Fitting a minibinder to a cobalt ABC transporter ATPase

On the cobalt ABC transporter ATPase from Clostridium, helices, loops and a short stretch of strand form a surface rich in phenylalanine and bordered by charged side chains. A 66-residue minibinder with three helices is modeled over this patch. All structures and binding effects described here come from computation, not from laboratory measurement.

Target sequence: MGKDILEVDKVTYKYPDGYEAIKDISFKVKEGEKIGLIGANGAGKSTVLQLIAGLYFCNEGRIVVDNVEVGKKSLKEVRKNLGFVFQDSDNQLFMNTVYEDISFGLRSNKVSEEDVNVRVIEILNQLSMEKLKDKEIYKLSGGQKKIISIAGVIVMKPKIILMDEPTASLDPKSRRNIINIIRNIPKTFIIATHDLDMILDCCERVVILLDGEVIAIGKSEELLRNKEVLEKANLELPLSFQR

Starting binder: MLSERTRRNFRFLKAALDALDNGDYGNPELIPYAQFVASMADTDGLRELIDEYEEEDEEEQEEAEQ

This is the structural model for those sequences.
Amino acid sequence: MGKDILEVDKVTYKYPDGYEAIKDISFKVKEGEKIGLIGANGAGKSTVLQLIAGLYFCNEGRIVVDNVEVGKKSLKEVRKNLGFVFQDSDNQLFMNTVYEDISFGLRSNKVSEEDVNVRVIEILNQLSMEKLKDKEIYKLSGGQKKIISIAGVIVMKPKIILMDEPTASLDPKSRRNIINIIRNIPKTFIIATHDLDMILDCCERVVILLDGEVIAIGKSEELLRNKEVLEKANLELPLSFQR
Amino acid sequence: MLSERTRRNFRFLKAALDALDNGDYGNPELIPYAQFVASMADTDGLRELIDEYEEEDEEEQEEAEQ
Repeated sequence: MGKDILEVDKVTYKYPDGYEAIKDISFKVKEGEKIGLIGANGAGKSTVLQLIAGLYFCNEGRIVVDNVEVGKKSLKEVRKNLGFVFQDSDNQLFMNTVYEDISFGLRSNKVSEEDVNVRVIEILNQLSMEKLKDKEIYKLSGGQKKIISIAGVIVMKPKIILMDEPTASLDPKSRRNIINIIRNIPKTFIIATHDLDMILDCCERVVILLDGEVIAIGKSEELLRNKEVLEKANLELPLSFQR
Repeated sequence: MLSERTRRNFRFLKAALDALDNGDYGNPELIPYAQFVASMADTDGLRELIDEYEEEDEEEQEEAEQ
């Protein structure tokens, strides 16, 4: 846990329409660390995740994933180390059944059918979803869809897991279940969300964005108690710190 | 046999594979598919797998029509 696995170094990004979404940001993430990426809507959270994943490329600066600089020629090597859990699970679950959907990435990497079966059953057991193996995706609850989306990412064994609003639109029980699952996975996470109580539960550190800039980095317990910093970022205190 | 939803998804995944190679995402519906593709190390393997599923689906549809 002492090695940086992600470095974002002086990154600036402007969308094709001219909007400068990210303005000279820098931060680092250690292997095995769970870090929160917070800010109001429009602060740049999703753009940062997309740049890390190599969907877009920064105009200035650099991003380094597991000692590989993200660029057009390195995408295959960078992608081996990343997993991405989307806000809307319906945009990530492509197949008819749970088994088929989790198998999809493994099969694209030419994993044998015997090994596919072993790994899919293992992840479903780990997440307590074994009874859903043959269930059709459209019959799943929103919480179940989110857990199955996580399974499909983790079964690929990424080193870094990117999550965009992983608890959005979930009922309180499903939200708690997702938080517990994330806490129990010993991997590097970058969690972009407005759900500050989730960050307190899951993450040791937080990066606070405002209008494409990093305005604070530090321990979650300290920064999320700091009303002045949160109000500057157009955020309120976590609900657990409001009386 | 593939559902209509999966057939649509495969069409968009293949479009996202093409778009990622040149960075051109003219359809906002492609962004989620491009994000998924961006987490895959073997994009050639992904394309081959989609083609295999589509070929099998076409064979199954032809057999069902007989």

Each mutant is built on the reference, meaning the best design so far, and compared with it. Its mutations are carried forward only if it becomes the new reference.

The first mutant modeled is Tyr33Phe/Ser39Thr/Met40Gln, and it appears to leave binding about the same. Either ring at position 33 rests against target Phe94. Thr39, in the second helix, fits more closely against target Phe84 than serine does, while Gln40, in the following loop, gives up methionine's contact with target Gly105. Gain and loss may cancel.

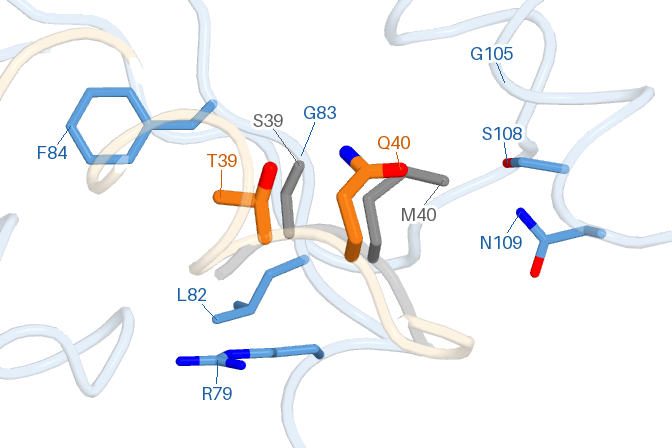
Ser39Thr/Met40Gln near target Arg79, Phe84 and Gly105, with old side chains gray, new ones orange and target residues blue. Throughout, dashed lines are the polar contacts of just the one model drawn; some don't hold up in repeat predictions, and the text doesn't count them.

Set against the reference, Asn9Asp/Val37Met/Ile50Tyr is predicted to be a far weaker binder. In the reference, binder Asn9 hydrogen-bonds to the backbone of target Phe94, and binder Ile50 meets target Phe104. The mutant cannot be placed reliably, so blaming the new charge or the added bulk would be guesswork.

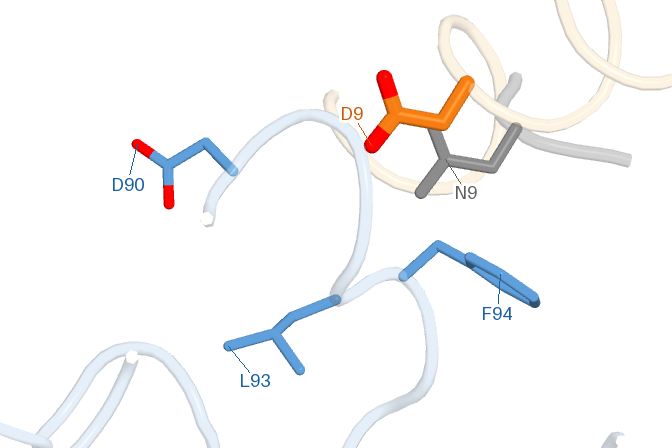
Asn9Asp beside target Asp90, Leu93 and Phe94.

In Phe10Tyr/Pro32Thr/Glu48Lys, predicted recognition of the target is poorer. Phe10, in the first helix, touches target Met95 and Phe104, but tyrosine keeps only Met95, perhaps because its hydroxyl suits this oily spot badly. Reversing the charge at position 48 removes a salt bridge to target Lys110. Thr32's added contact with target Phe86 apparently fails to compensate.

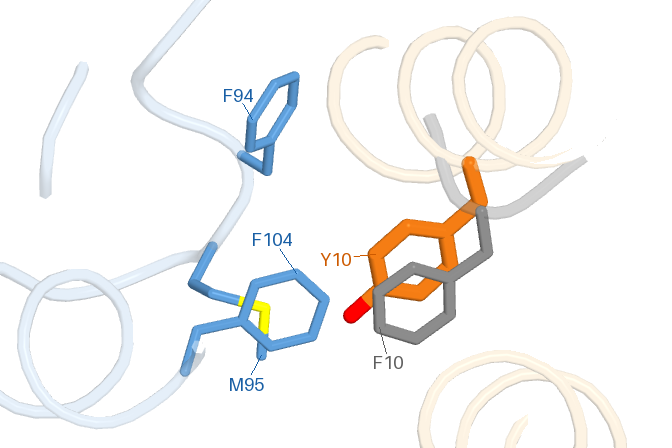
Phe10Tyr with target Phe94, Met95 and Phe104.

Modeling Leu20Val/Asp42Pro/Tyr53Phe suggests that it impairs binding. Tyr53, in the third helix, lies against target Met95 and Phe104 and hydrogen-bonds to target Arg107. Phenylalanine lacks the hydroxyl and retains only Phe104. The backbone of binder Ala38 also loses its bond to target Arg79, so the damage may be shared.

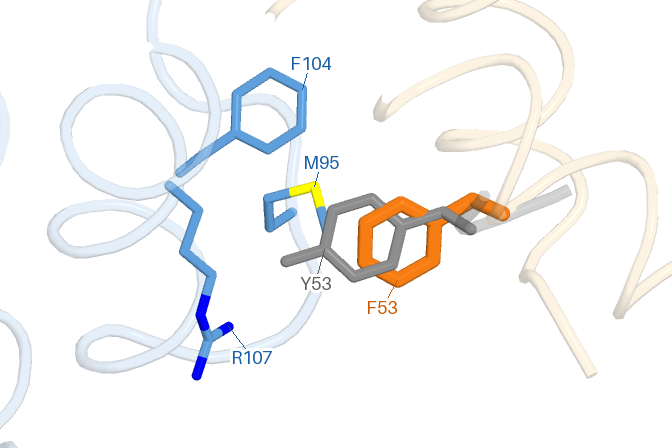
Tyr53Phe with target Met95, Phe104 and Arg107.

The Leu20Gln/Pro32Thr/Leu49Val mutant is expected to bind about as well as the reference. Valine is shorter than leucine but still hydrophobic, and still reaches target Phe104, Arg107 and Ser108. Binder Thr32 preserves the contact with target Asn91, and position 20 stays at the margin.

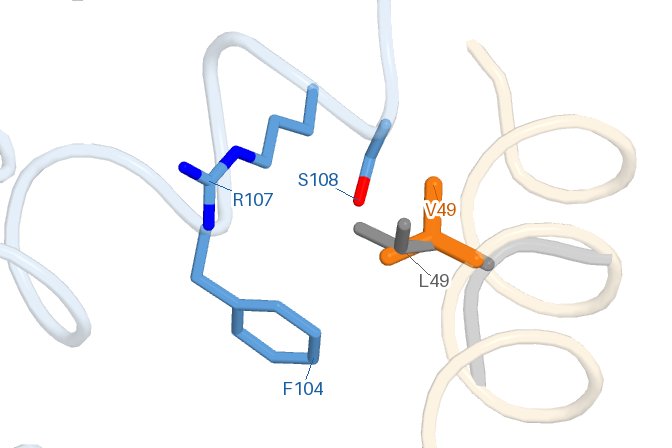
Leu49Val beside target Phe104, Arg107 and Ser108.

With Arg5Tyr/Asn9Ile/Ala38Gln/Tyr53Met, computed recognition is poorer. Binder Tyr5 and Ile9 both lean on target Phe94, but the hydrogen bonds their predecessors make to the target backbone from Leu93 to Met95 disappear. Binder Met53 only grazes the surface that tyrosine covers. Either loss could matter.

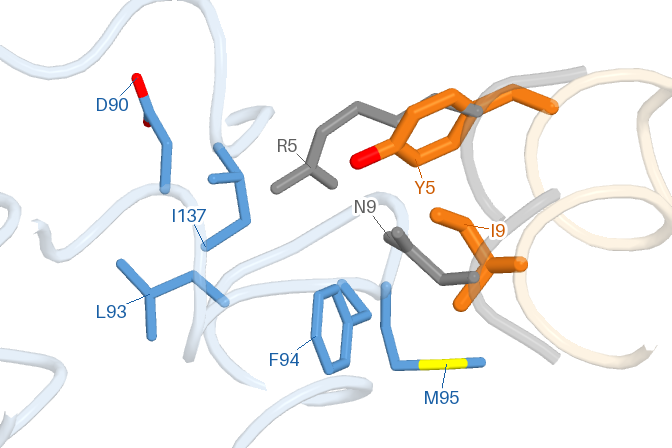
Arg5Tyr/Asn9Ile along target Asp90, Leu93, Phe94 and Met95.

Next to be modeled is Ala38Phe/Ala41Asp/Leu49Arg, which appears to weaken binding. Binder Phe38 lies against target Leu55 and Arg79 but loses alanine's backbone bond to the latter. Binder Asp41 and Arg49 find new hydrogen bonds, while binder Phe36 parts from target Phe86. The new polar contacts may not repay the disturbed packing.

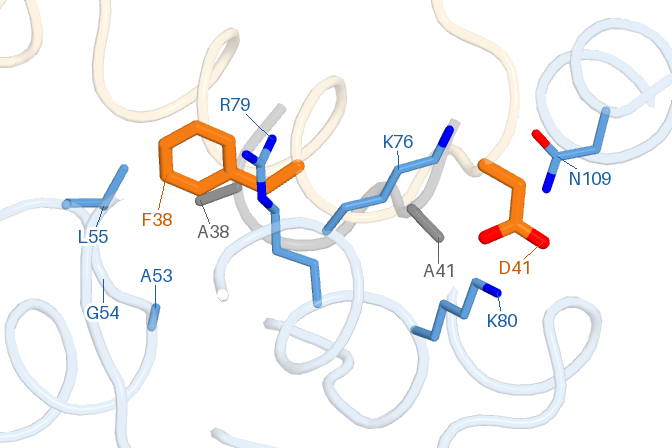
Ala38Phe/Ala41Asp among target Leu55, Lys76, Arg79 and Asn109.

Compared with the reference, Leu2Pro/Ala34Gln/Tyr53Arg is a weaker predicted binder. Positions 2 and 34 have little contact before or after, whereas the flexible, charged Arg53 keeps none of tyrosine's partners, possibly because target Arg107 repels it. Binder Thr6 also loses its hold on target Phe94 and Met95.

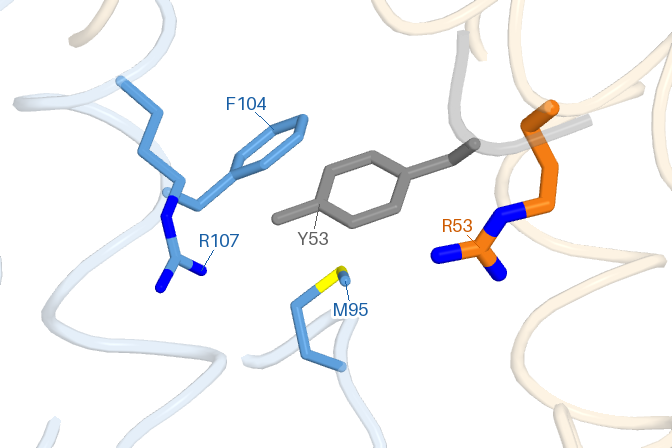
Tyr53Arg with target Met95, Phe104 and Arg107.

For Phe10Tyr/Leu20Lys/Ala34Gly, predicted recognition is far poorer. No dependable arrangement of the complex emerges, so contacts cannot explain the result. Glycine may loosen the second helix, and the other mutations put polar groups at hydrophobic positions.

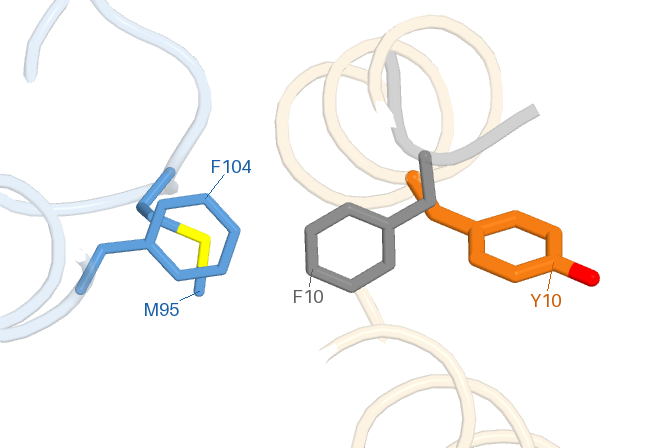
Phe10Tyr near target Met95 and Phe104, with the mutant laid onto the reference pose.

The mutant modeled here is Ser39Thr/Met40Gln/Glu55Ala, and it appears to enhance binding. With its extra methyl group, Thr39 reaches target Phe84 and Phe86. Gln40 only brushes target Arg79, and position 55 makes no lasting contact in either form. The same mutations at 39 and 40 give a tie alongside Tyr33Phe, so context seems to matter, perhaps through alanine steadying the third helix. This mutant becomes the reference.

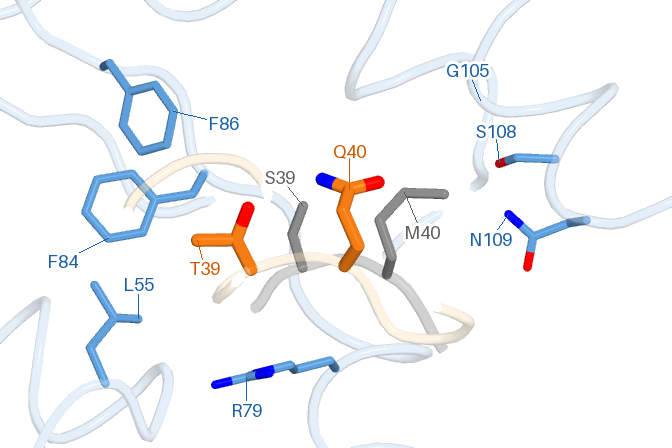
Ser39Thr/Met40Gln with target Arg79, Phe84, Phe86 and Gly105.

Against this new reference, Phe36Asn/Ala41Leu/Leu46Gln is predicted to be a far weaker binder. Phe36, in the second helix, sits among target Phe86, Phe94 and Phe104. The small, polar asparagine bonds to the backbone of target Gln92 but no longer reaches Phe104. The binder shifts, and its Phe10 and Leu13 lose that ring too, suggesting a disrupted hydrophobic center.

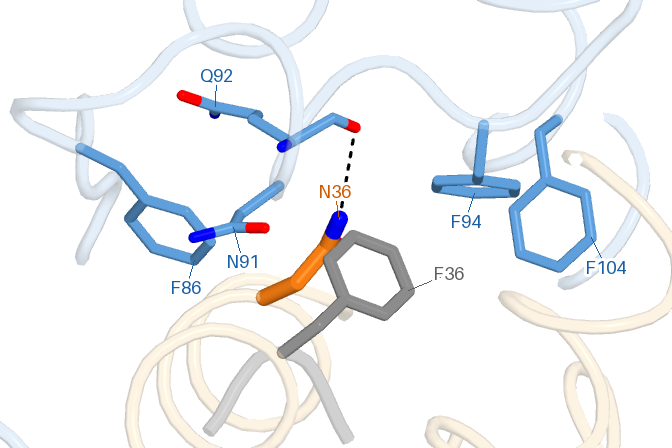
Phe36Asn among target Phe86, Gln92, Phe94 and Phe104.

In Gln35Ile/Ala41Glu/Gly45Asn, computed recognition is essentially intact. Binder Ile35 finds hydrophobic company in target Leu55, Phe84 and Phe86, but binder Ala38 and Thr39 lose Leu55 and Phe84, respectively. The packing seems simply to change hands.

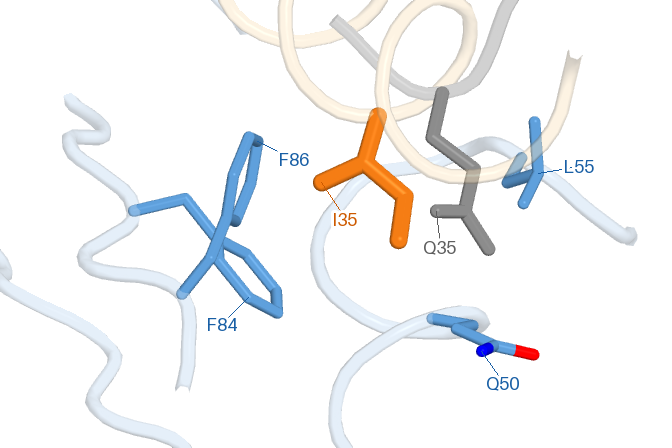
Gln35Ile near target Gln50, Leu55, Phe84 and Phe86.

When Asp21Glu/Asn22Lys/Ile31Gln/Gln61Glu is modeled, binding appears largely unaffected. None of these positions holds a steady contact with the target before or after, which fits their tolerance of change.

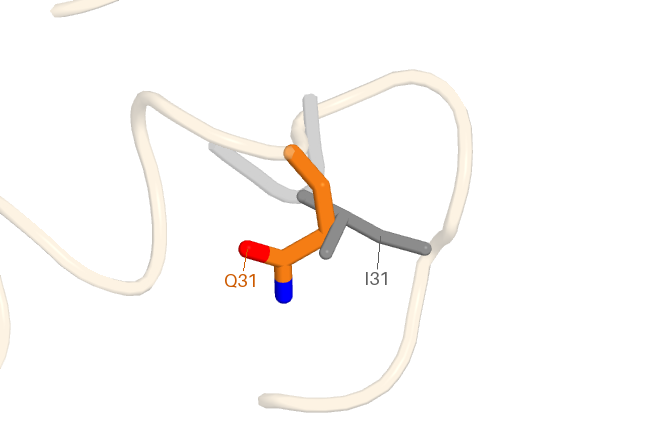
Ile31Gln, with no target residue near enough to draw.

The Ser3Tyr/Asn9Lys/Asp42Ser mutant is expected to bind more weakly than the reference. Tyr3 gains a hydrogen bond to target Glu136, and Lys9 bonds to the backbone of target Asp90 and Leu93 instead of Phe94. Meanwhile, binder Arg5 loses its bonds to target Leu93 and Met95. The long, positive lysine may be competing with it for the same loop.

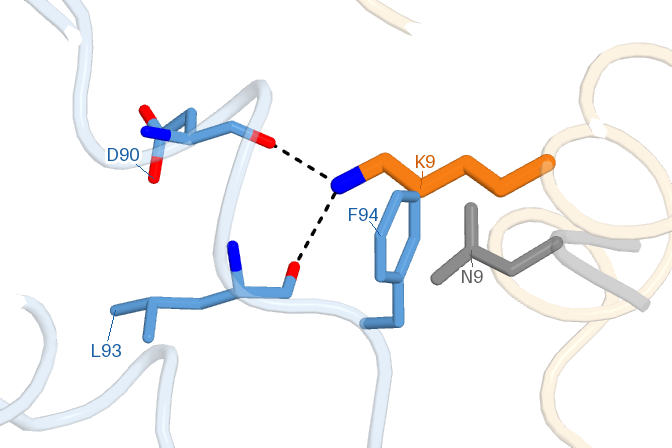
Asn9Lys beside target Asp90, Leu93 and Phe94.

With Leu13Met/Asp42Phe/Ile50Val, predicted recognition is poorer. Met13 keeps leucine's partners, but the shorter Val50 draws back from target Phe104, and the large ring of binder Phe42 only skims target Arg79 and Lys80. Binder Arg5 and Thr6 also lose contact with target Met95. No single cause stands out.

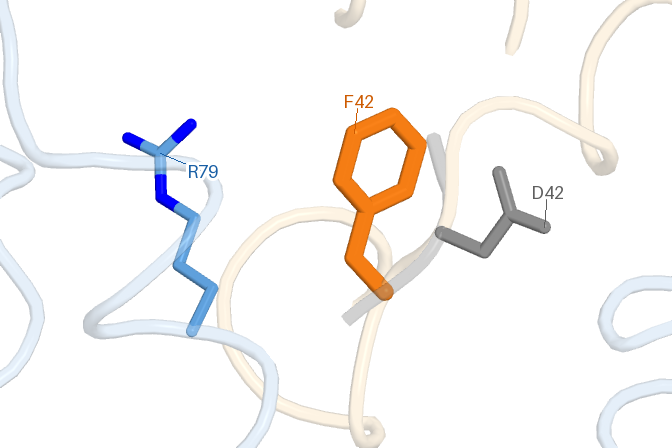
Asp42Phe near target Arg79, with the reference binder laid onto the new pose.

As modeled, Thr6Asn/Tyr33Ile/Glu48Asp appears to impair binding severely. Asn6 still hydrogen-bonds to target Phe94 and Asn96, but it lacks threonine's methyl group and loses the contact with target Met95. Asp48 keeps the negative charge yet seems too short for the salt bridge to target Lys110. Binder Ile33 still touches target Phe94.

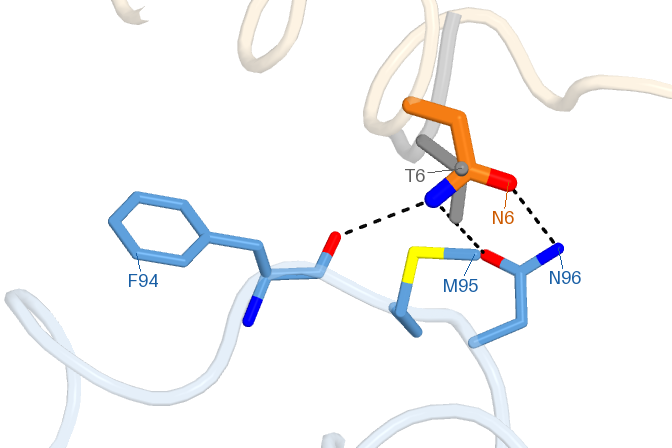
Thr6Asn against target Phe94, Met95 and Asn96.

Set against the reference, Asn9Ala/Phe12Met/Tyr33Phe/Thr43Ala is a stronger predicted binder. Ala9 stays against target Phe94 without asparagine's hydrogen bond, binder Phe33 lets go of that residue, and positions 12 and 43 remain off the interface. Binder Arg5 trades its backbone partner from target Met95 to Asp90, and binder Ser3 gains a bond to target Asn96. A small, helix-favoring alanine may help the first helix settle, though the contacts do not clearly explain the gain. All four mutations enter the reference.

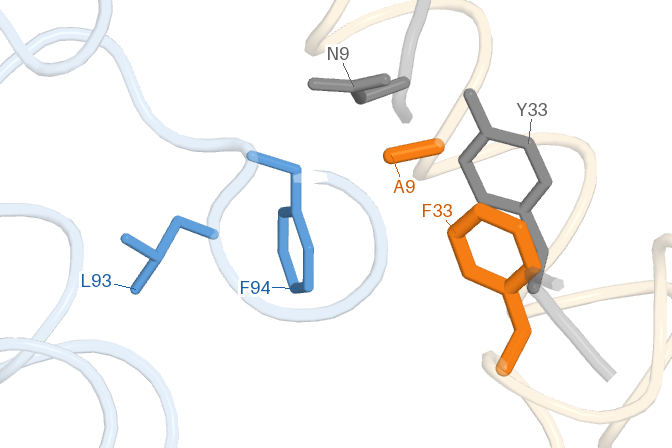
Asn9Ala/Tyr33Phe with target Leu93 and Phe94.

In Leu20Pro/Ala38Ser/Ile50Leu, computed recognition is far poorer. Leu50 sits closer to target Phe104, but positions 20 and 38 lose their light touch on target Leu55 and Arg79. The binder shifts, and its Tyr25 loses a backbone bond to target Leu55 and its contact with Tyr56. Proline, which cannot donate a backbone hydrogen bond, may distort the first helix.

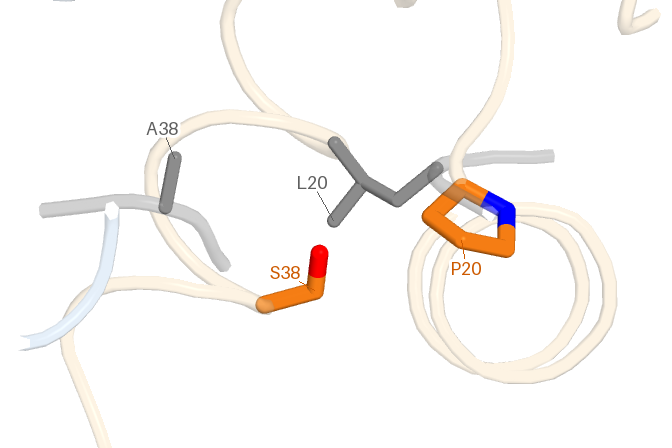
Ala38Ser/Leu20Pro, with the reference binder laid onto the new pose and no target residue near enough to draw.

The best design overall is therefore Asn9Ala/Phe12Met/Tyr33Phe/Ser39Thr/Met40Gln/Thr43Ala/Glu55Ala. It is predicted to bind far better than the starting design, and its interface is modeled with confidence.

Final binder: MLSERTRRAFRMLKAALDALDNGDYGNPELIPFAQFVATQADADGLRELIDEYEAEDEEEQEEAEQ

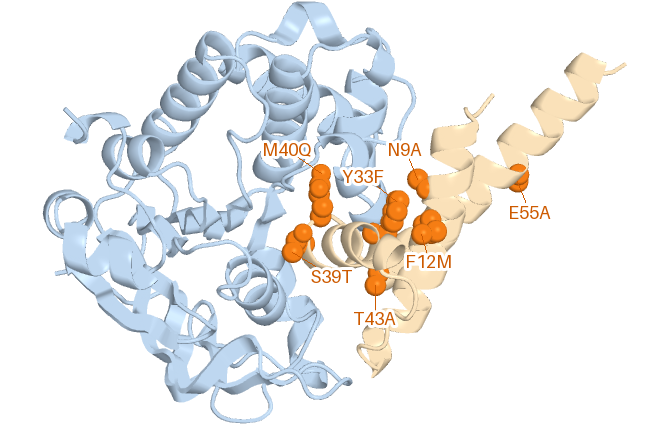
The final complex, with the target pale blue, the binder pale orange and side chains that differ from the start as orange spheres.

The predictions favor a binder that covers target Phe94, Met95 and Phe104 with hydrophobic side chains, here the binder's Phe10, Leu13, Phe36, Leu46 and Leu49, with valine tolerated at 49. Binder Tyr53 adds both a ring for that patch and a hydroxyl for target Glu100 and Arg107. Along the target loop from Asp90 to Asn96, they favor hydrogen bonds from binder Ser3, Arg5 and Thr6, with a small residue at position 9. Around the edges, binder Tyr25 meets target Leu55 and Tyr56, binder Thr39 fits against the strand at target Phe84, and binder Glu48, Asp42 and Asp44 pair with target lysines.

Because the mutations come in groups, the cautions are inferences. The predictions favor avoiding polar replacements at binder positions 10 and 36, long or charged residues at 9, loss of Thr6 or Tyr53, a shorter or positive side chain at 48, and new prolines or glycines within the helices.